The target was a type II toxin-antitoxin system mRNA interferase toxin of the RelE/StbE family, from the DPANN group.

Target sequence: MSYEFIFTTLCEKQINKATRKNPLLKKIINNKIDEITLHPHHYKPLRYNFAGERRVHIMRNYVLKFKIDEKNKIITFIFFGHHDKAY

Starting minibinder sequence: MPDDPNDIFSRGRRALKMLIYRMNVNAAREHGIDAEGIAAELAPLIEAGDEEGIKAVIRKYFPDHPEVRERLLAIAEKAMKDLREQAKLQ

Modelled complex:
Amino acid sequence: MSYEFIFTTLCEKQINKATRKNPLLKKIINNKIDEITLHPHHYKPLRYNFAGERRVHIMRNYVLKFKIDEKNKIITFIFFGHHDKAY
Amino acid sequence: MPDDPNDIFSRGRRALKMLIYRMNVNAAREHGIDAEGIAAELAPLIEAGDEEGIKAVIRKYFPDHPEVRERLLAIAEKAMKDLREQAKLQ
């Protein structure tokens, strides 16, 4: 059974705000989500991260964070934001 | 943006519907309950957005498993709330 993905409401708001006038960014995010759902374990958890969060850089400026619910085969996208705000 | 079925937000909302479906079917299989029956009853209710109908089906199929029933009810409630909130972002 393949993985499915959902967004937290926060993450959807963040992506929506960033992409409403940037269709290229929206396409790049969509393609990355497809890549993540095919190979979710390619993206290792951050070392010393209590929540097991994983992150992917999108272009130079953005970070997309997600978690994996392995029992249910669900990926939850929890944060999207500018690289500076993710530090 | 037009109603593109491949739009990531549309896909995310479909996955919330699938979450309700998978959680109930998996729980039914785990406990020896009629998984095909609950799947058949849930599918049209989830598509219609009928939260009260979904909850009634959960109660019908899990009468002797109160901890499982309460967890599935909570999942359905949260998923339906998220679906309504995310529909407003469109």

Every structure and every effect on binding described here was predicted by a model, not measured.

## Candidate 1: S10D

Against the target, the S10D variant was predicted to perform on par with the starting design, which remained the current lead. Neither serine nor aspartate kept steady contact with the target from this spot on binder helix 1, so the added charge probably had little to act on.

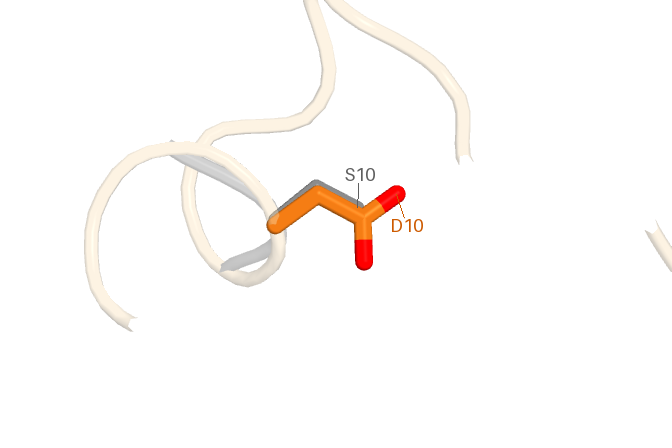
S10D, with the old side chain gray and the new one orange; target residues, blue in close-ups, are too distant to appear here. Each close-up shows one of several predicted models, with close polar atoms joined by dashes; the text follows the consensus of the predictions, so the two can differ.

## Candidate 2: R11T

The predicted effect of R11T was weaker binding. Binder R11, on helix 1, had rested against target F5 and formed a salt bridge with target D34. With threonine, the model could not place the binder reliably. A short, neutral side chain presumably lacked both the reach and the charge for that job.

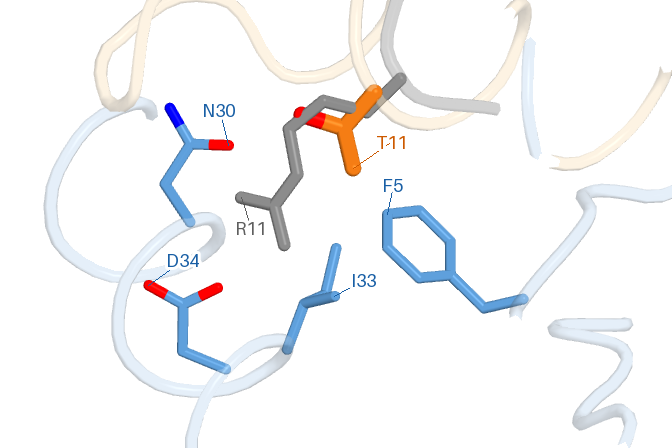
R11T beside target F5, N30, I33 and D34.

## Candidate 3: E85Q

For E85Q, the model expected binding to hold. On binder helix 4, glutamate had only grazed target T9, whereas glutamine made a hydrogen bond to it. Such bonds often gain little because they replace bonds to water. The swap was not kept.

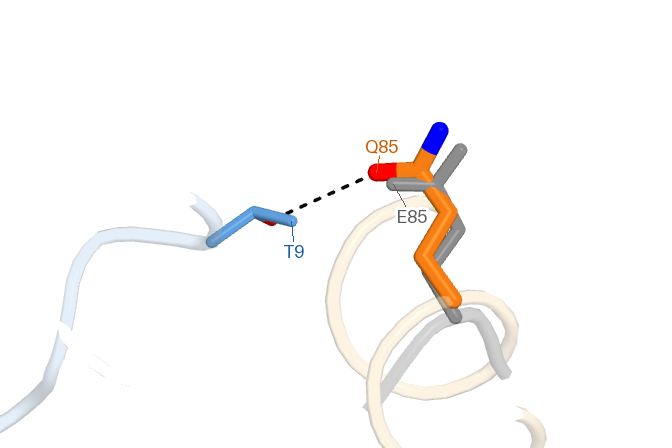
E85Q beside target T9.

## Candidate 4: E52G

The E52G variant was predicted to match the current lead and was set aside. This position on binder helix 3 had no lasting contact with the target before or after.

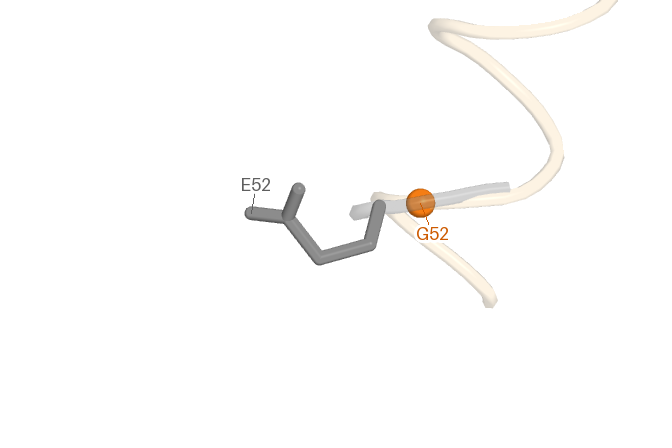
E52G, with no target residue near enough to draw.

## Candidate 5: M1Y, F9N, L16Y, L89D

Together, M1Y, F9N, L16Y and L89D were expected to weaken binding. Binder M1 had no steady partner, but on helix 1, F9 had packed against target F7, E12, I15 and N16, and binder L16 against target I6. Binder L89, on helix 4, had leaned on target E12 and K13.

No dependable pose emerged. Trading hydrophobic side chains for more polar ones plausibly hurt, though no single swap could be blamed.

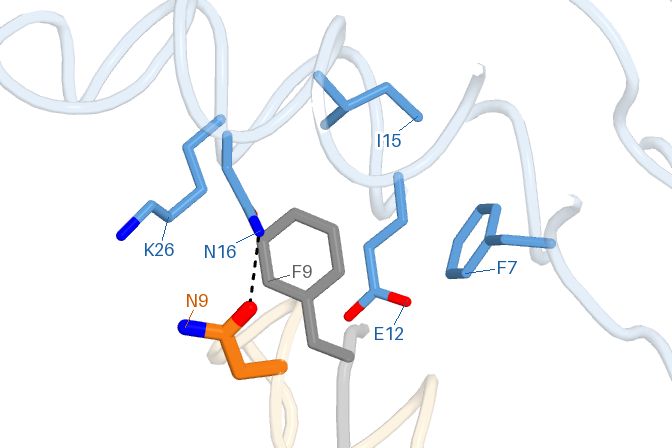
F9N among target F7, E12, I15, N16 and K26.

## Candidate 6: A15L

For A15L, the model expected binding to fall. The alanine on binder helix 1 had just brushed target strand residues E4, F5 and I6, and leucine left the binder's placement uncertain. The gap between helix and strand may have been too narrow for the larger side chain.

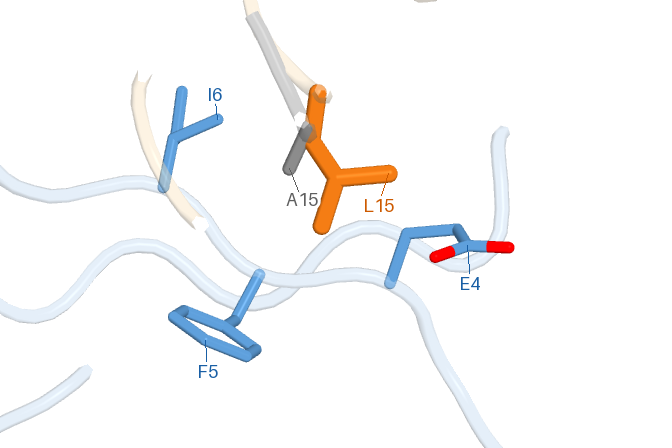
A15L facing target E4, F5 and I6.

## Candidate 7: M1Q, F9I, R11M, L89K

The variant with M1Q, F9I, R11M and L89K was predicted to perform worse than the current lead. It gave up the aromatic ring of binder F9 and the charge that paired binder R11 with target D34. Either loss could have mattered, but with four swaps and no trustworthy pose, the cause stayed open.

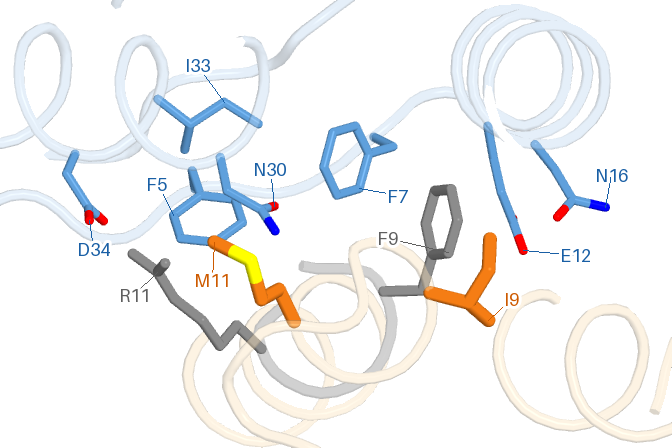
F9I and R11M with target residues including F5, F7, E12 and D34.

## Candidate 8: R22K

R22K was predicted to leave binding neither stronger nor weaker, so arginine stayed. From binder helix 1, it had lightly touched target S2, E4, N72, K73 and I74. Lysine skimmed only target E4, but it kept the charge, and there was apparently little to lose.

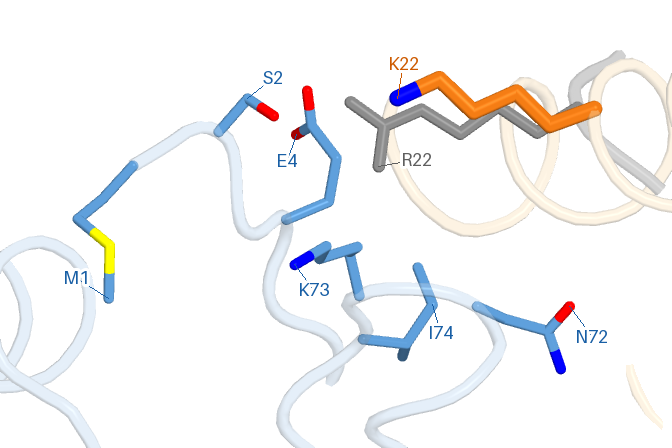
R22K near target M1, S2, E4, N72, K73 and I74.

## Candidate 9: M1Q, D7W, R13Y, R22Y

With M1Q, D7W, R13Y and R22Y, the model expected binding to drop. Binder loop residues M1 and D7 had made no steady contacts, while binder R13 had formed a salt bridge with target E12. Losing that pair or accommodating three new aromatic side chains might have been costly, but the pose was too uncertain to tell.

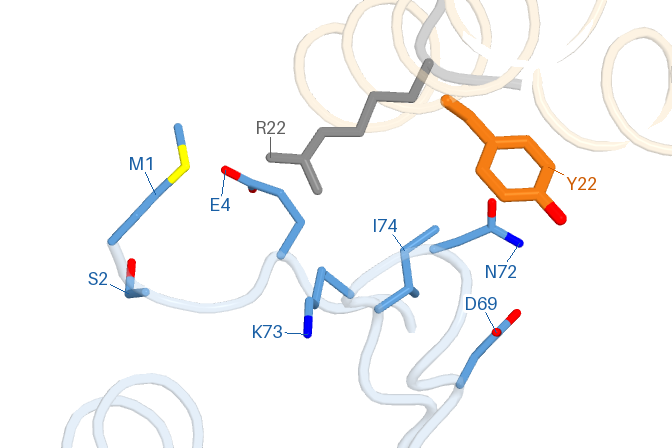
R22Y near target residues including E4, D69, N72 and I74.

## Candidate 10: G12Y

Against the target, the G12Y variant was predicted to perform far better, and it became the current lead. Glycine on binder helix 1 had scarcely reached target F5, I6 and F7. Tyrosine packed against all three and target E12, and hydrogen bonded to the backbone of target F7. Its ring seemingly filled a space that glycine had left empty.

Nearby, binder I8 gained packing against target K26 and I29. Some contacts disappeared, including the salt bridge from binder R13 to target E12, but the gains appeared to outweigh them.

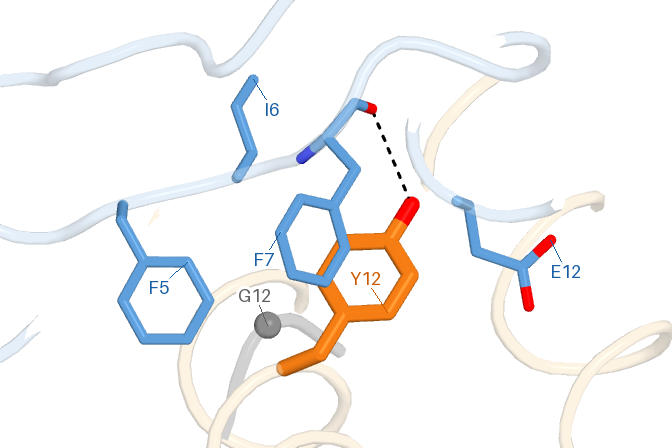
G12Y against target F5, I6, F7 and E12.

## Candidate 11: I8W, F9L, R11M, M23R

For I8W, F9L, R11M and M23R, all on binder helix 1, the predicted effect was much weaker binding. Binder I8 had nestled among target F7, K26, I29 and N30, where tryptophan may have been too bulky. Methionine also could not replace the salt bridge from binder R11 to target D34. The model found no convincing pose, and the individual effects could not be separated.

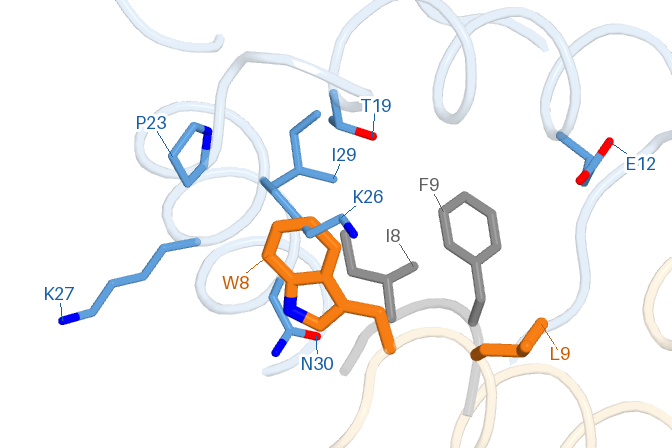
I8W and F9L laid onto the earlier design's pose, near target residues including E12, K26, I29 and N30.

## Candidate 12: L19Y

For L19Y, the model expected binding to rise, and the swap joined the current lead. Both side chains on binder helix 1 lay against target I6 and I74, but tyrosine's broad ring may have covered this hydrophobic pair more fully. Binder A15 also settled against target F5.

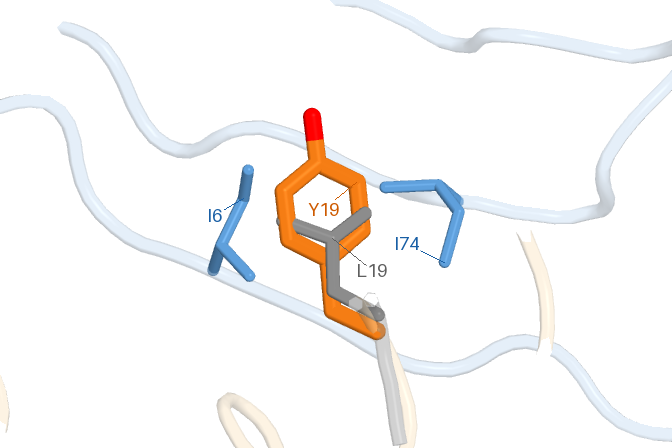
L19Y against target I6 and I74.

## Candidate 13: Y12G, L16A, K17L, M23R

The variant with Y12G, L16A, K17L and M23R was predicted to perform far worse than the current lead. Returning binder position 12 to glycine erased its packing and its hydrogen bond to target F7, while contacts at the other three positions changed little. Given how much G12Y had helped alone, its reversal was probably the main cause.

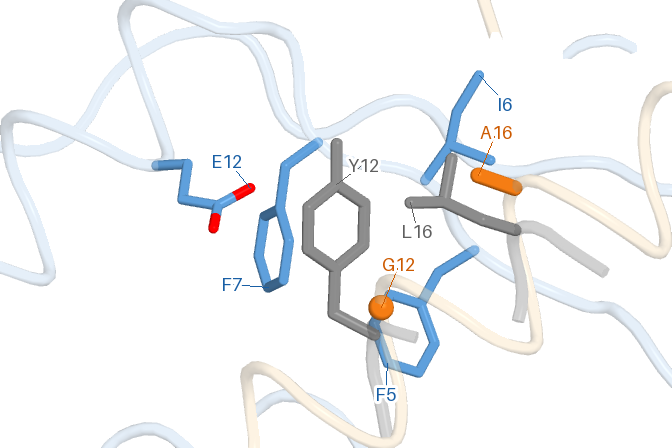
Y12G and L16A beside target F5, I6, F7 and E12.

## Candidate 14: I8S

I8S was expected to make binding much weaker. Serine formed hydrogen bonds to target N30 and D34 but surrendered isoleucine's packing against target F7, K26 and I29. Binder D7 also lost its salt bridge with target K26. New polar bonds were apparently a poor substitute for a buried hydrophobic side chain.

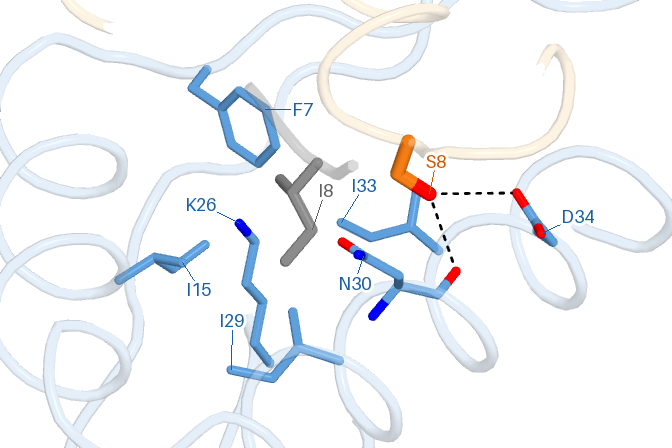
I8S among target residues including F7, K26, I29, N30 and D34.

## Candidate 15: I8Y

For I8Y, the model expected binding to fall sharply. Tyrosine left target K26 and I29 and reached target I15 and N16 instead, while binder F9 lost its hold on target E12, I15 and N16. The larger ring seemed to intrude on its neighbor's site.

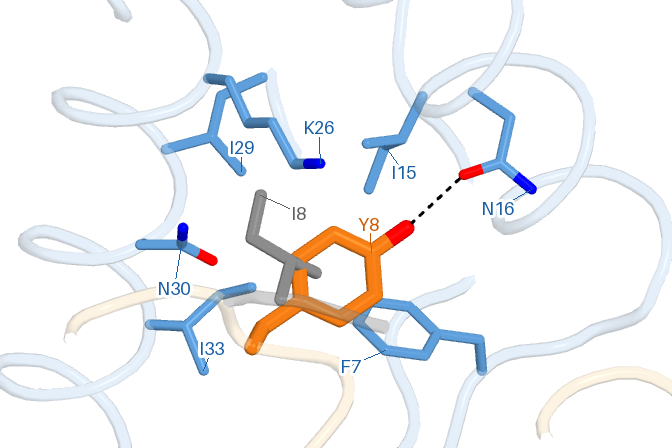
I8Y among target residues including F7, I15, N16 and N30.

## Candidate 16: A15G, M23V, E52G, I75Q

The variant with A15G, M23V, E52G and I75Q was predicted to perform better and became the current lead. Binder position 15 eased off target E4 and F5, and binder position 23 off target N72. Binder positions 52 and 75, on helices 3 and 4, had no steady target contacts either way.

Elsewhere, binder R14 gained a salt bridge with target E4, and binder F9 and L16 packed against target F7 and I6 respectively, though binder F9 and R11 shed other contacts. Glycine may have let the helix sit closer to the strand, consistent with the A15L result, but no variant tested it alone.

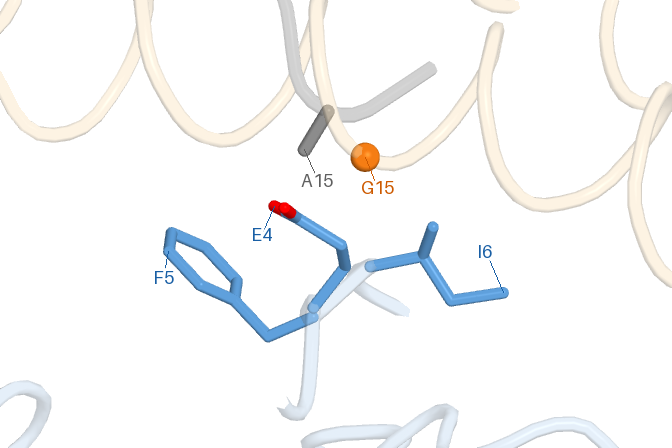
A15G facing target E4, F5 and I6.

## Candidate 17: D7Q, I8V, R11Q, E30P

With D7Q, I8V, R11Q and E30P, the predicted effect was far weaker binding. Binder positions 7, 11 and 30 lost their salt bridges to target K26, D34 and K71 respectively, and the smaller valine reached only target N30. The pose shifted too. Proline can disrupt a helix, so any of the four could have contributed.

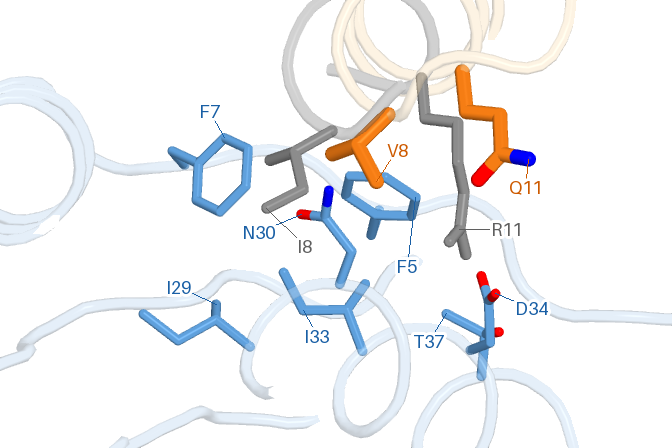
I8V and R11Q with target residues including F5, F7, N30 and D34.

## Candidate 18: N26E

For N26E, the model expected binding to hold, and the current lead stayed. Asparagine on binder helix 1 had hydrogen bonded to target N72 and the backbone of target K71. Glutamate lay against that lysine instead, apparently an even trade.

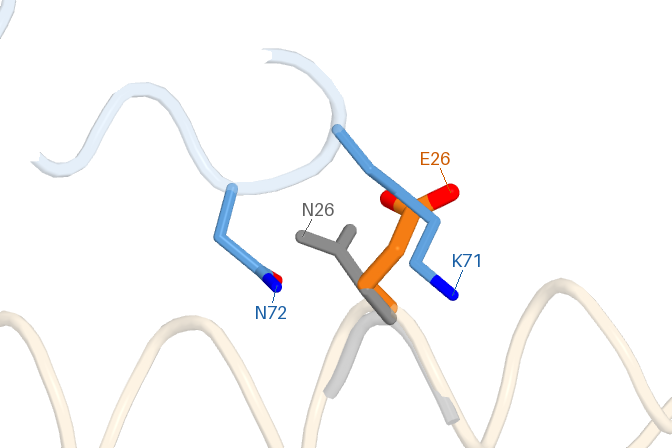
N26E beside target K71 and N72.

## Candidate 19: L16F

Against the target, the L16F variant was predicted to perform far worse than the current lead. Phenylalanine still met target I6, but binder Y12 and Y19 both lost their packing there. The ring probably crowded out the two tyrosines, and new contacts from binder F9 and Q86 did not make up for it.

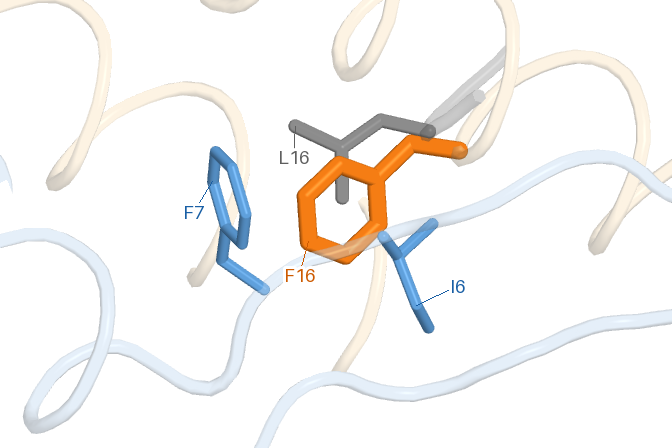
L16F beside target I6 and F7.

## What the predictions favored

Candidate 16 was the best design overall, with far better predicted binding than the start. It carried G12Y, A15G, L19Y, M23V, E52G and I75Q.

Final sequence: MPDDPNDIFSRYRRGLKMYIYRVNVNAAREHGIDAEGIAAELAPLIEAGDEGGIKAVIRKYFPDHPEVRERLLAQAEKAMKDLREQAKLQ

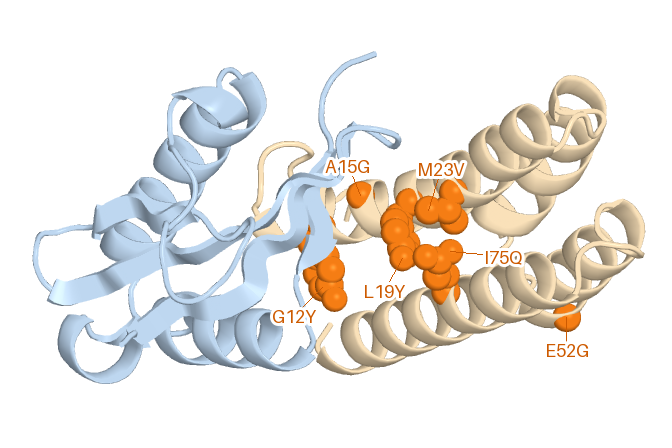
The final complex, with the target pale blue, the binder pale orange and side chains that differ from the start as orange spheres.

Binder helix 1 carried most of the modelled interface. The predictions favored tyrosine at binder position 12, across target F5, I6 and F7, and at binder position 19, over target I6 and I74. Between them, they favored a tiny residue at 15 and leucine over phenylalanine at 16.

At binder position 8, isoleucine suited the site around target F7, K26 and I29 far better than serine or tyrosine. At binder position 11, the preference was for arginine, long and charged enough to pair with target D34. Binder F9 also looked worth keeping against target F7 and I15, although it was only changed alongside other residues. Binder D7, R14 and E30 supplied further salt bridges whose individual value went untested.

Overall, the predictions favored filling open hydrophobic space while preserving charge pairs. They argued against extra bulk at binder positions 8, 15 and 16, a small polar residue at 8, and giving up the arginine at 11.